The site on this target, an ADF-H domain-containing protein from Pichiaceae, posed a mixed chemical problem: a largely helical surface with exposed hydrophobic side chains lying among charged ones. A binder had to cover the first without leaving the second buried and unpaired.

Target sequence: MEAQIYNIDSNTYEIKFEESEYPIDSINSLIEELPDNSPRFIILSYPFESKDGRKVNPLIFIYWRPSTSKQDNKMLFAGCLDLFKDQVSASKFIEIVDEEEFEDLVDQIMQ

Starting antibody Fv: VH: EVKLVESEGGLVQPGSSMKFSCTASGFEFKFYFFAWVRQVPGKGLEWVANIDPDGDDTDYLDSLKSRFIISRDNAKNILYLQMSSLKSEDTATYYCARIGIPYAMQYWGQGTTLTVSS VL: DIVMTQSQKFMSTSVGDRVSVTCKASQNINNKLAWYQQKPGQSPKALIYSASKKLSGVPDRFTGSGSGTDFTLTINNVQSEDLAYFCQQLSISGNTFGGGTKLEIK

Backbone model:
């Protein structure tokens, strides 16, 4: 699996790729890269084998939106949500508001 | 298509209470900020309140904080404005709006009129 | 509170003209300003966000400019309808609108 995290420049309103020191190749490494008080847009590539033996690699849009985010940051990301959805042809859209919700993520992807 | 529809307006006496609803369709309601904006006859637009997607963070025009409550029901896709201790100066057309591309109100209802008459 | 001032309540113009509608903030709001158009009996329509960026479907004849405290909506090739234009700030001390500017077409 691979993940890319995007932030928004609060001055230009550009959606920008946020570089990480290490590749994000696991759910745990993704959680470690996420701020606990600010939203992010996440694009996740998650290859798996379906029940019928097909190899699939869906593209997942994850909206990280912790409830502890400042109102300005919540408003900024909510305002850009449709723009990002239109730019990304993801097969699924999943909102996550706390780290505990990542426990169900793989099940949601495989459905 | 994005659609916002305010509940029917009315004529009330000073000191009364009134509640407006705004029913949303055509989008995933729970992800967006909303505002109420009013327009007094002969005046411009006046912001009333904002609410975040969870309904936890609200913000109000200072002069209205003690009398007006914005709320939302994400299961029903409805935005509310509860108004109490109404005064003649609250007479206006009230709009619900979805806050979109940062800080612009991109989608508006058709408006509903409150008349507060002594 | 931030006060948004549109000093011209009415502007006389003709179809095809170029007009400038001004808006002044009582304090620095950077580029956090929107412009709206309103026809009589209708809801407002957003034209410009972030002082200068057009929303989708807004004609090229509308141009927003300015930053800080002084902002301008320029309308090229004015159309034959009576229209009102409002500025709005959002982010620093809540929301405020300017009083509006109505174009009167000769």

Residues are numbered sequentially along each chain, not by an antibody scheme. All structures and binding outcomes here came from prediction, and none was measured. Each variant was built on and compared with the current lead, initially the starting Fv.

Heavy-chain D52Q replaced an aspartate that formed a salt bridge with target K74. Predicted affinity decreased. The glutamine only grazed K74, and heavy-chain D57 lost its bridge to the same lysine, suggesting that a neutral amide could not stand in for the charge in this setting.

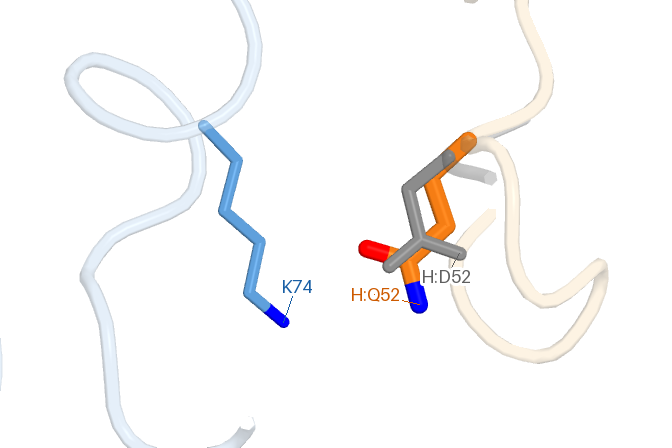
Heavy-chain D52Q near target K74, with the old side chain gray, the new one orange and target residues blue. Dashes in these pictures mark polar contacts in a single prediction; the text follows the consensus of the predictions, so the two can differ.

Heavy-chain G100M/light-chain S50Y enlarged a glycine that brushed target G79 and a serine packed against target Y13. The calculation disfavored the pair. The methionine still only skimmed G79 and the tyrosine still lay on Y13, so the bulk found no new partner, though neither change could be blamed alone.

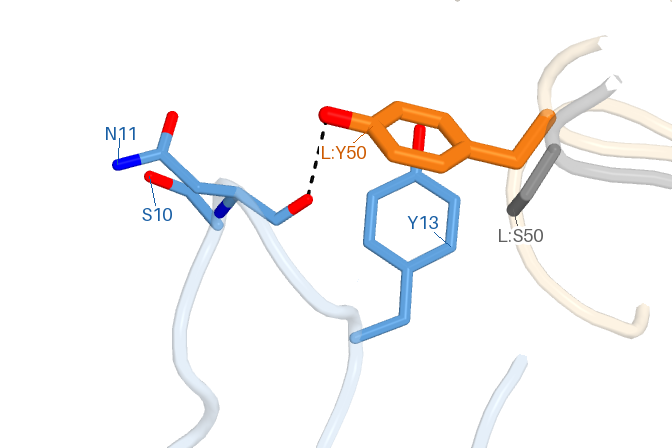
Light-chain S50Y with target S10, N11 and Y13.

Heavy-chain I99M altered a residue resting on target M75. Predicted affinity was essentially unchanged. Methionine made the same contact, so either a branched or a flexible hydrophobic side chain seemed to serve.

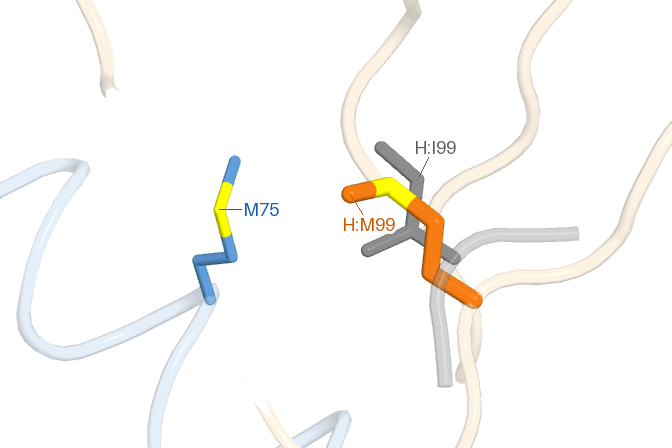
Heavy-chain I99M beside target M75.

Heavy-chain D54R/light-chain K32V changed an aspartate paired with target R65 and a lysine at the edge of target Y13. The modelled interaction got weaker. Valine packed on Y13, but arginine made only glancing contact with target R65 and S67, and heavy-chain D52 and D57 both lost their bridges to target K74. Repulsion between the arginines was a plausible cause, although it was not isolated.

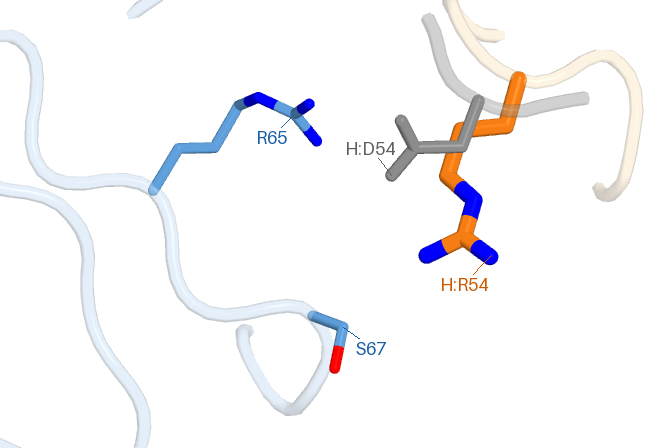
Heavy-chain D54R with target R65 and S67.

Heavy-chain F33E/Y103V removed two aromatic rings, the first lying across target Q71, K74, M75 and A78, the second against target Y13 and M75. This variant was expected to be a much weaker binder. No reliable bound structure emerged, perhaps because both changes took hydrophobic cover away from M75.

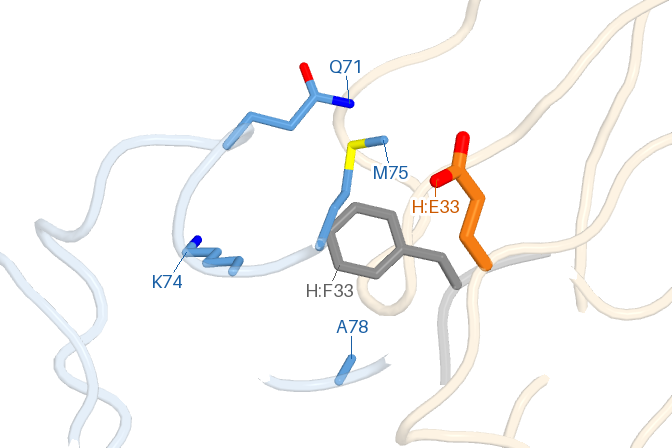
Heavy-chain F33E with target Q71, K74, M75 and A78.

Heavy-chain D57E lengthened an acid that touched target Q71 and paired with target K74. The calculation was indifferent. Glutamate kept the Q71 contact without the salt bridge, while heavy-chain F31 picked up target Y63. That particular bridge appeared dispensable.

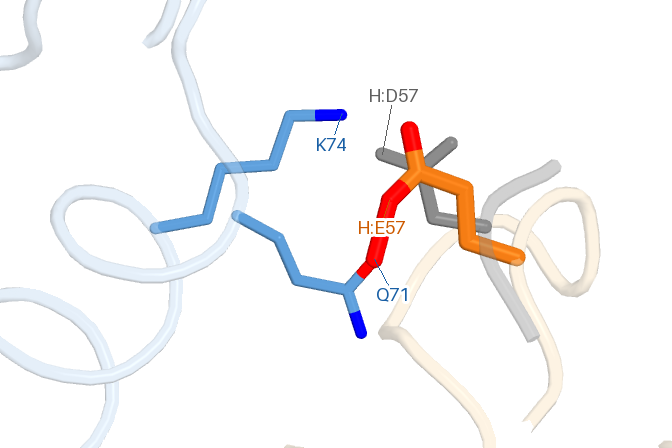
Heavy-chain D57E with target Q71 and K74.

Heavy-chain I101P changed a CDR-H3 residue whose backbone hydrogen-bonded to that of target G79. Predicted affinity increased, and this variant became the current lead. The hydrogen bond was gone, as was the bridge from heavy-chain D57 to target K74. However, light-chain N31 now packed against and hydrogen-bonded to target Y13, and light-chain K53 paired with target E14. Proline restricts the backbone and may have held the loop in a shape that seated the light chain better.

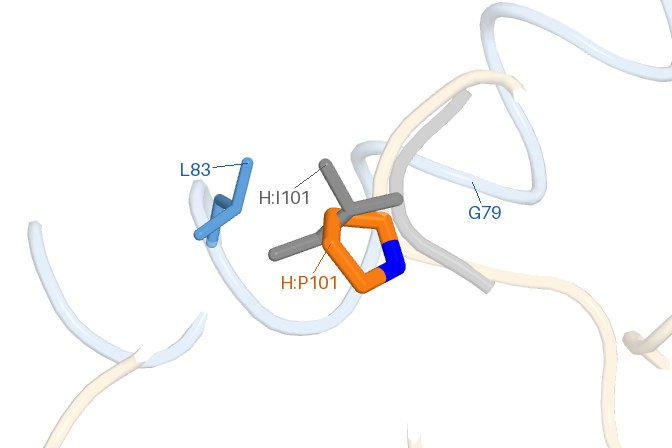
Heavy-chain I101P with target G79 and L83.

Light-chain K53N removed the lysine newly paired with target E14. The modelled interaction stayed about as strong. Asparagine found no lasting partner, and nearby contacts shuffled, with heavy-chain Y103 trading target M75 for L76. The bridge probably contributed little, as is common for solvent-exposed ion pairs.

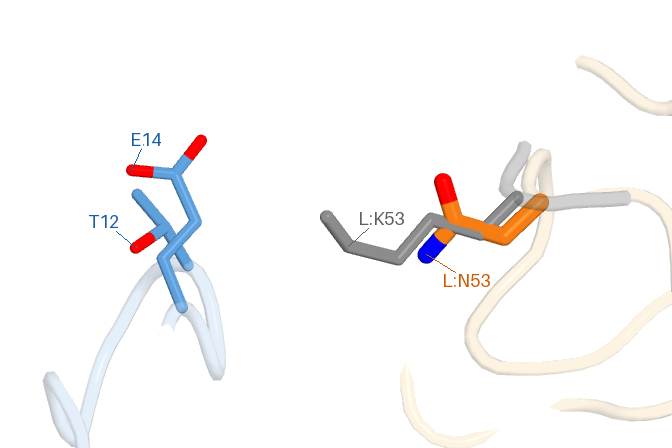
Light-chain K53N with target T12 and E14.

Heavy-chain G100F put a ring on the glycine that brushed target G79. The calculation disfavored it. Phenylalanine packed on G79, and heavy-chain Y103 and light-chain K32 both reached target D72. But heavy-chain R98 lost its salt bridge with target D82, heavy-chain P102 left target C80, and light-chain N31 lost its hydrogen bond to target Y13. Bulk here seemed to displace the loop, consistent with the earlier variant containing G100M.

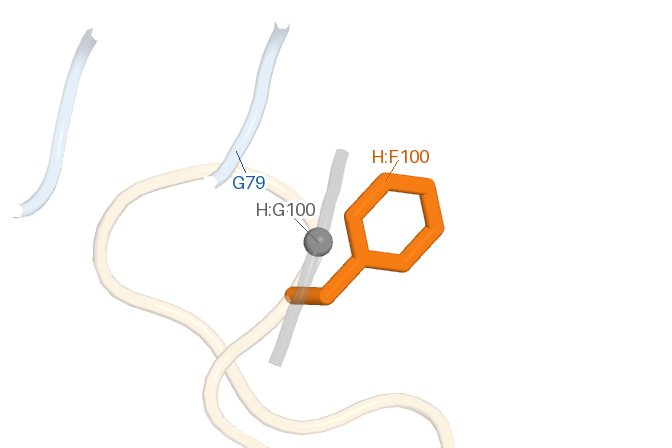
Heavy-chain G100F against target G79.

Heavy-chain F33W/P102K changed the phenylalanine on target K74, M75 and A78 and the proline against target Y13, L76 and C80. Predicted affinity fell sharply, and the complex could not be modelled with confidence. An oversized ring or a charge in a nonpolar patch could each have been responsible.

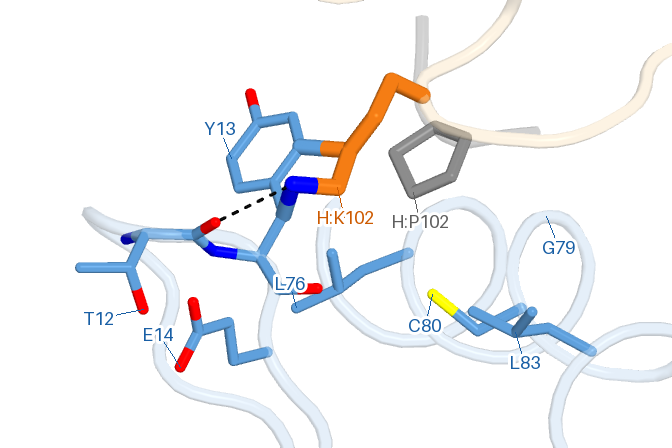
Heavy-chain P102K amid target residues including Y13, L76 and C80.

Heavy-chain P102A trimmed that same proline on target Y13, L76 and C80. The modelled interaction got stronger, and the change joined I101P in the current lead. Alanine retained only Y13, but heavy-chain P101 reached target L83, heavy-chain N50 met target M75, and heavy-chain D57 regained its bridge to target K74. Light-chain N31 lost its hydrogen bonds, and heavy-chain E28 a bridge to target K85. Relieving two consecutive prolines may have let the loop settle, though the contacts gave no clear explanation.

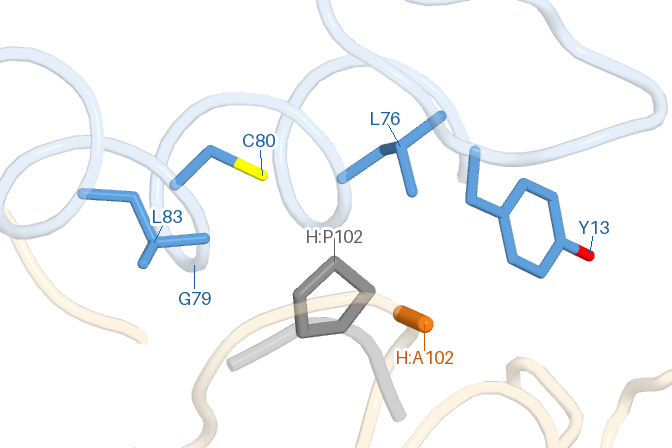
Heavy-chain P102A with target Y13, L76, G79, C80 and L83.

Heavy-chain F31L exchanged the ring lying on target F93 and E95 for an aliphatic group. Predicted affinity held level. Leucine covered both residues and target L81, while heavy-chain N50 slipped off target M75. Aromaticity appeared unnecessary here.

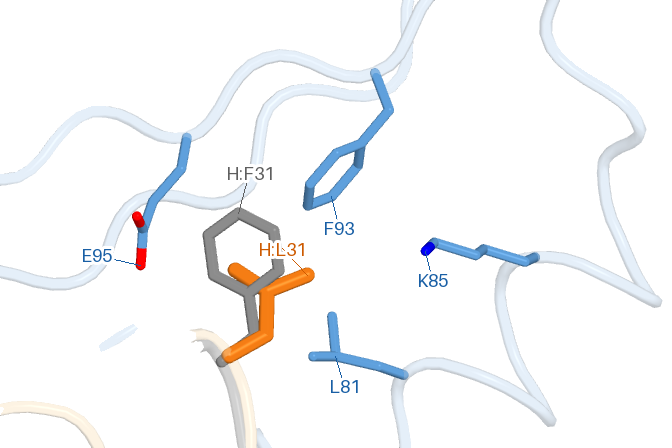
Heavy-chain F31L with target L81, K85, F93 and E95.

Heavy-chain F33K changed, on its own, the ring spanning target Q71, K74, M75 and A78. It was strongly disfavored by the calculation, which gave no dependable binding arrangement. Lysine would remove a flat hydrophobic face and put positive charge beside K74. With the earlier glutamate and tryptophan variants, this suggested a close fit to phenylalanine, although only lysine was tested alone.

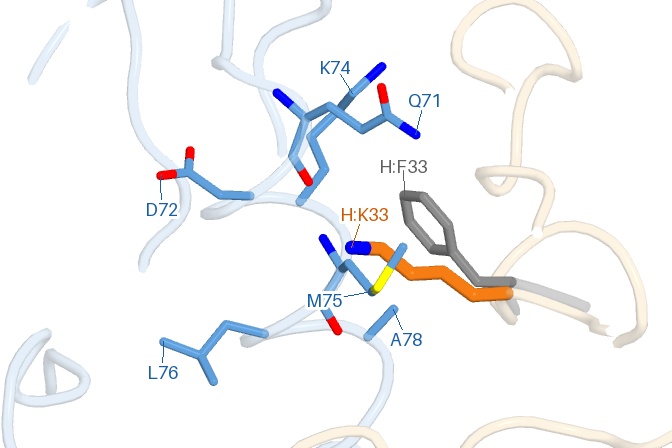
Heavy-chain F33K laid onto the earlier design's pose, with target residues including Q71, K74, M75 and A78.

Heavy-chain D54E/light-chain I92P changed the acid paired with target R65 and an isoleucine touching target Q71, D72 and M75. The result was expected to be a stronger binder, and both changes entered the current lead. Glutamate kept the R65 bridge, while proline touched only D72. Heavy-chain N50 left M75, and heavy-chain D52 and D57 lost their bridges to target K74, so the contacts did not account for the gain. Longer reach or a stiffer CDR-L3 might have helped, but the two were not separated.

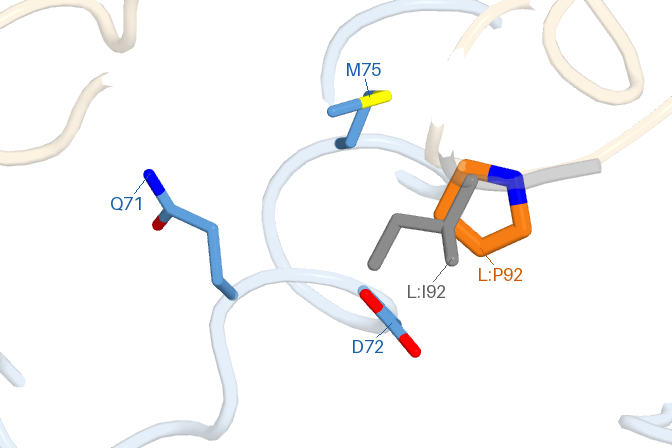
Light-chain I92P with target Q71, D72 and M75.

Heavy-chain R98D/Y103R altered the arginine paired with target D82 and the tyrosine that packed on target Y13, M75 and L76 and hydrogen-bonded to the backbone of target D72. The modelled interaction became far weaker. Aspartate had no stable contact, and the new arginine kept only M75 and L76, although heavy-chain D52 paired again with target K74. An acid facing D82 and a charge on hydrophobic residues were both likely liabilities.

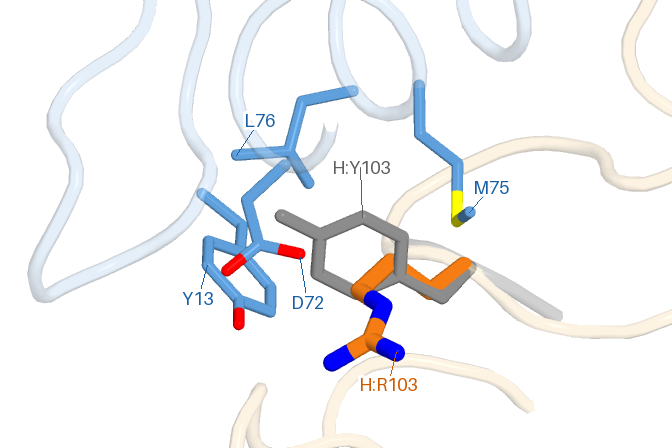
Heavy-chain Y103R with target Y13, D72, M75 and L76.

Heavy-chain T58A changed a CDR-H2 residue with no persistent target contact. Predicted affinity hardly moved. Alanine also stayed clear of the target, as fits a position outside the interface.

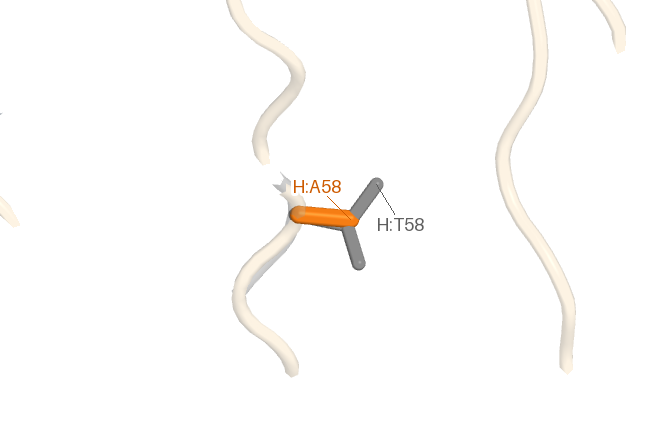
Heavy-chain T58A, with no target residue close enough to draw.

Heavy-chain R98K swapped the base paired with target D82 for another. The calculation rated it about equal to the current lead. Lysine preserved the salt bridge, implying that arginine's guanidinium shape was not required.

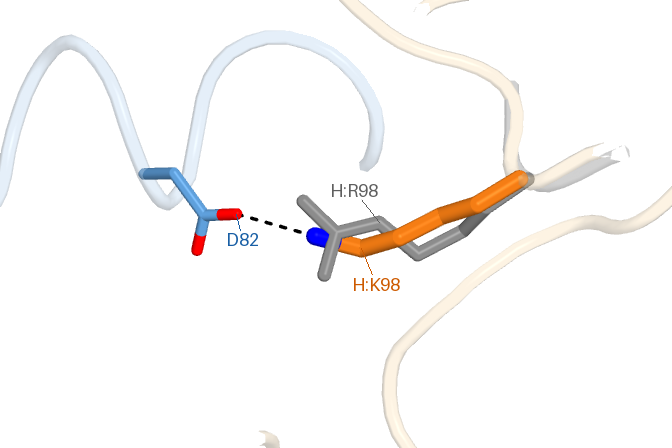
Heavy-chain R98K with target D82.

Heavy-chain R98H placed an imidazole at the same D82-facing position. Predicted affinity decreased. Histidine scarcely reached target D82, and being shorter and mostly uncharged at neutral pH, it probably could not sustain the ion pair.

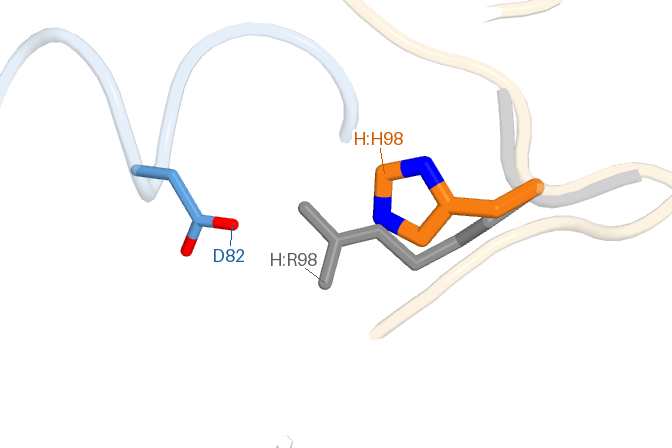
Heavy-chain R98H with target D82.

The best design overall carried heavy-chain D54E/I101P/P102A and light-chain I92P. It was expected to be a much stronger binder than the starting Fv, and its interface was predicted with confidence.

Final sequence: VH: EVKLVESEGGLVQPGSSMKFSCTASGFEFKFYFFAWVRQVPGKGLEWVANIDPEGDDTDYLDSLKSRFIISRDNAKNILYLQMSSLKSEDTATYYCARIGPAYAMQYWGQGTTLTVSS VL: DIVMTQSQKFMSTSVGDRVSVTCKASQNINNKLAWYQQKPGQSPKALIYSASKKLSGVPDRFTGSGSGTDFTLTINNVQSEDLAYFCQQLSPSGNTFGGGTKLEIK

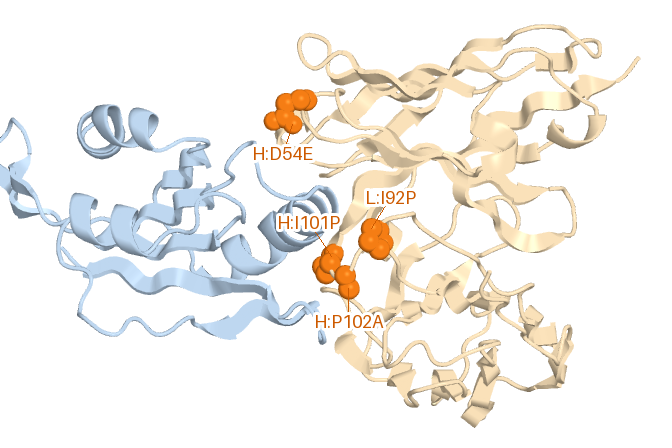
The final complex, with the target pale blue, the binder pale orange and the side chains that differ from the start as orange spheres.

For this target, the predictions favored hydrophobic cover over M75 and its neighbors, supplied by heavy-chain F33, an isoleucine or methionine at heavy-chain 99, and heavy-chain Y103, which also reached target Y13 and L76. Heavy-chain 31 accepted phenylalanine or leucine against target F93. Among the charges, they favored a long base at heavy-chain 98 for target D82, which also hydrogen-bonded to heavy-chain Y32, and an acid at heavy-chain 54 for target R65. The bridges to target E14 and K74 appeared expendable, although neutralizing heavy-chain D52 was disfavored.

In the loops, the predictions preferred a compact heavy-chain G100, P101 and A102 against the target helix, with light-chain P92 supported only alongside heavy-chain E54. They argued against bulk at heavy-chain 100, charge at heavy-chain 33, and loss of the base facing target D82. More tentatively, since the evidence came from paired changes, they also argued against charges at heavy-chain 102 or 103 and a base facing target R65.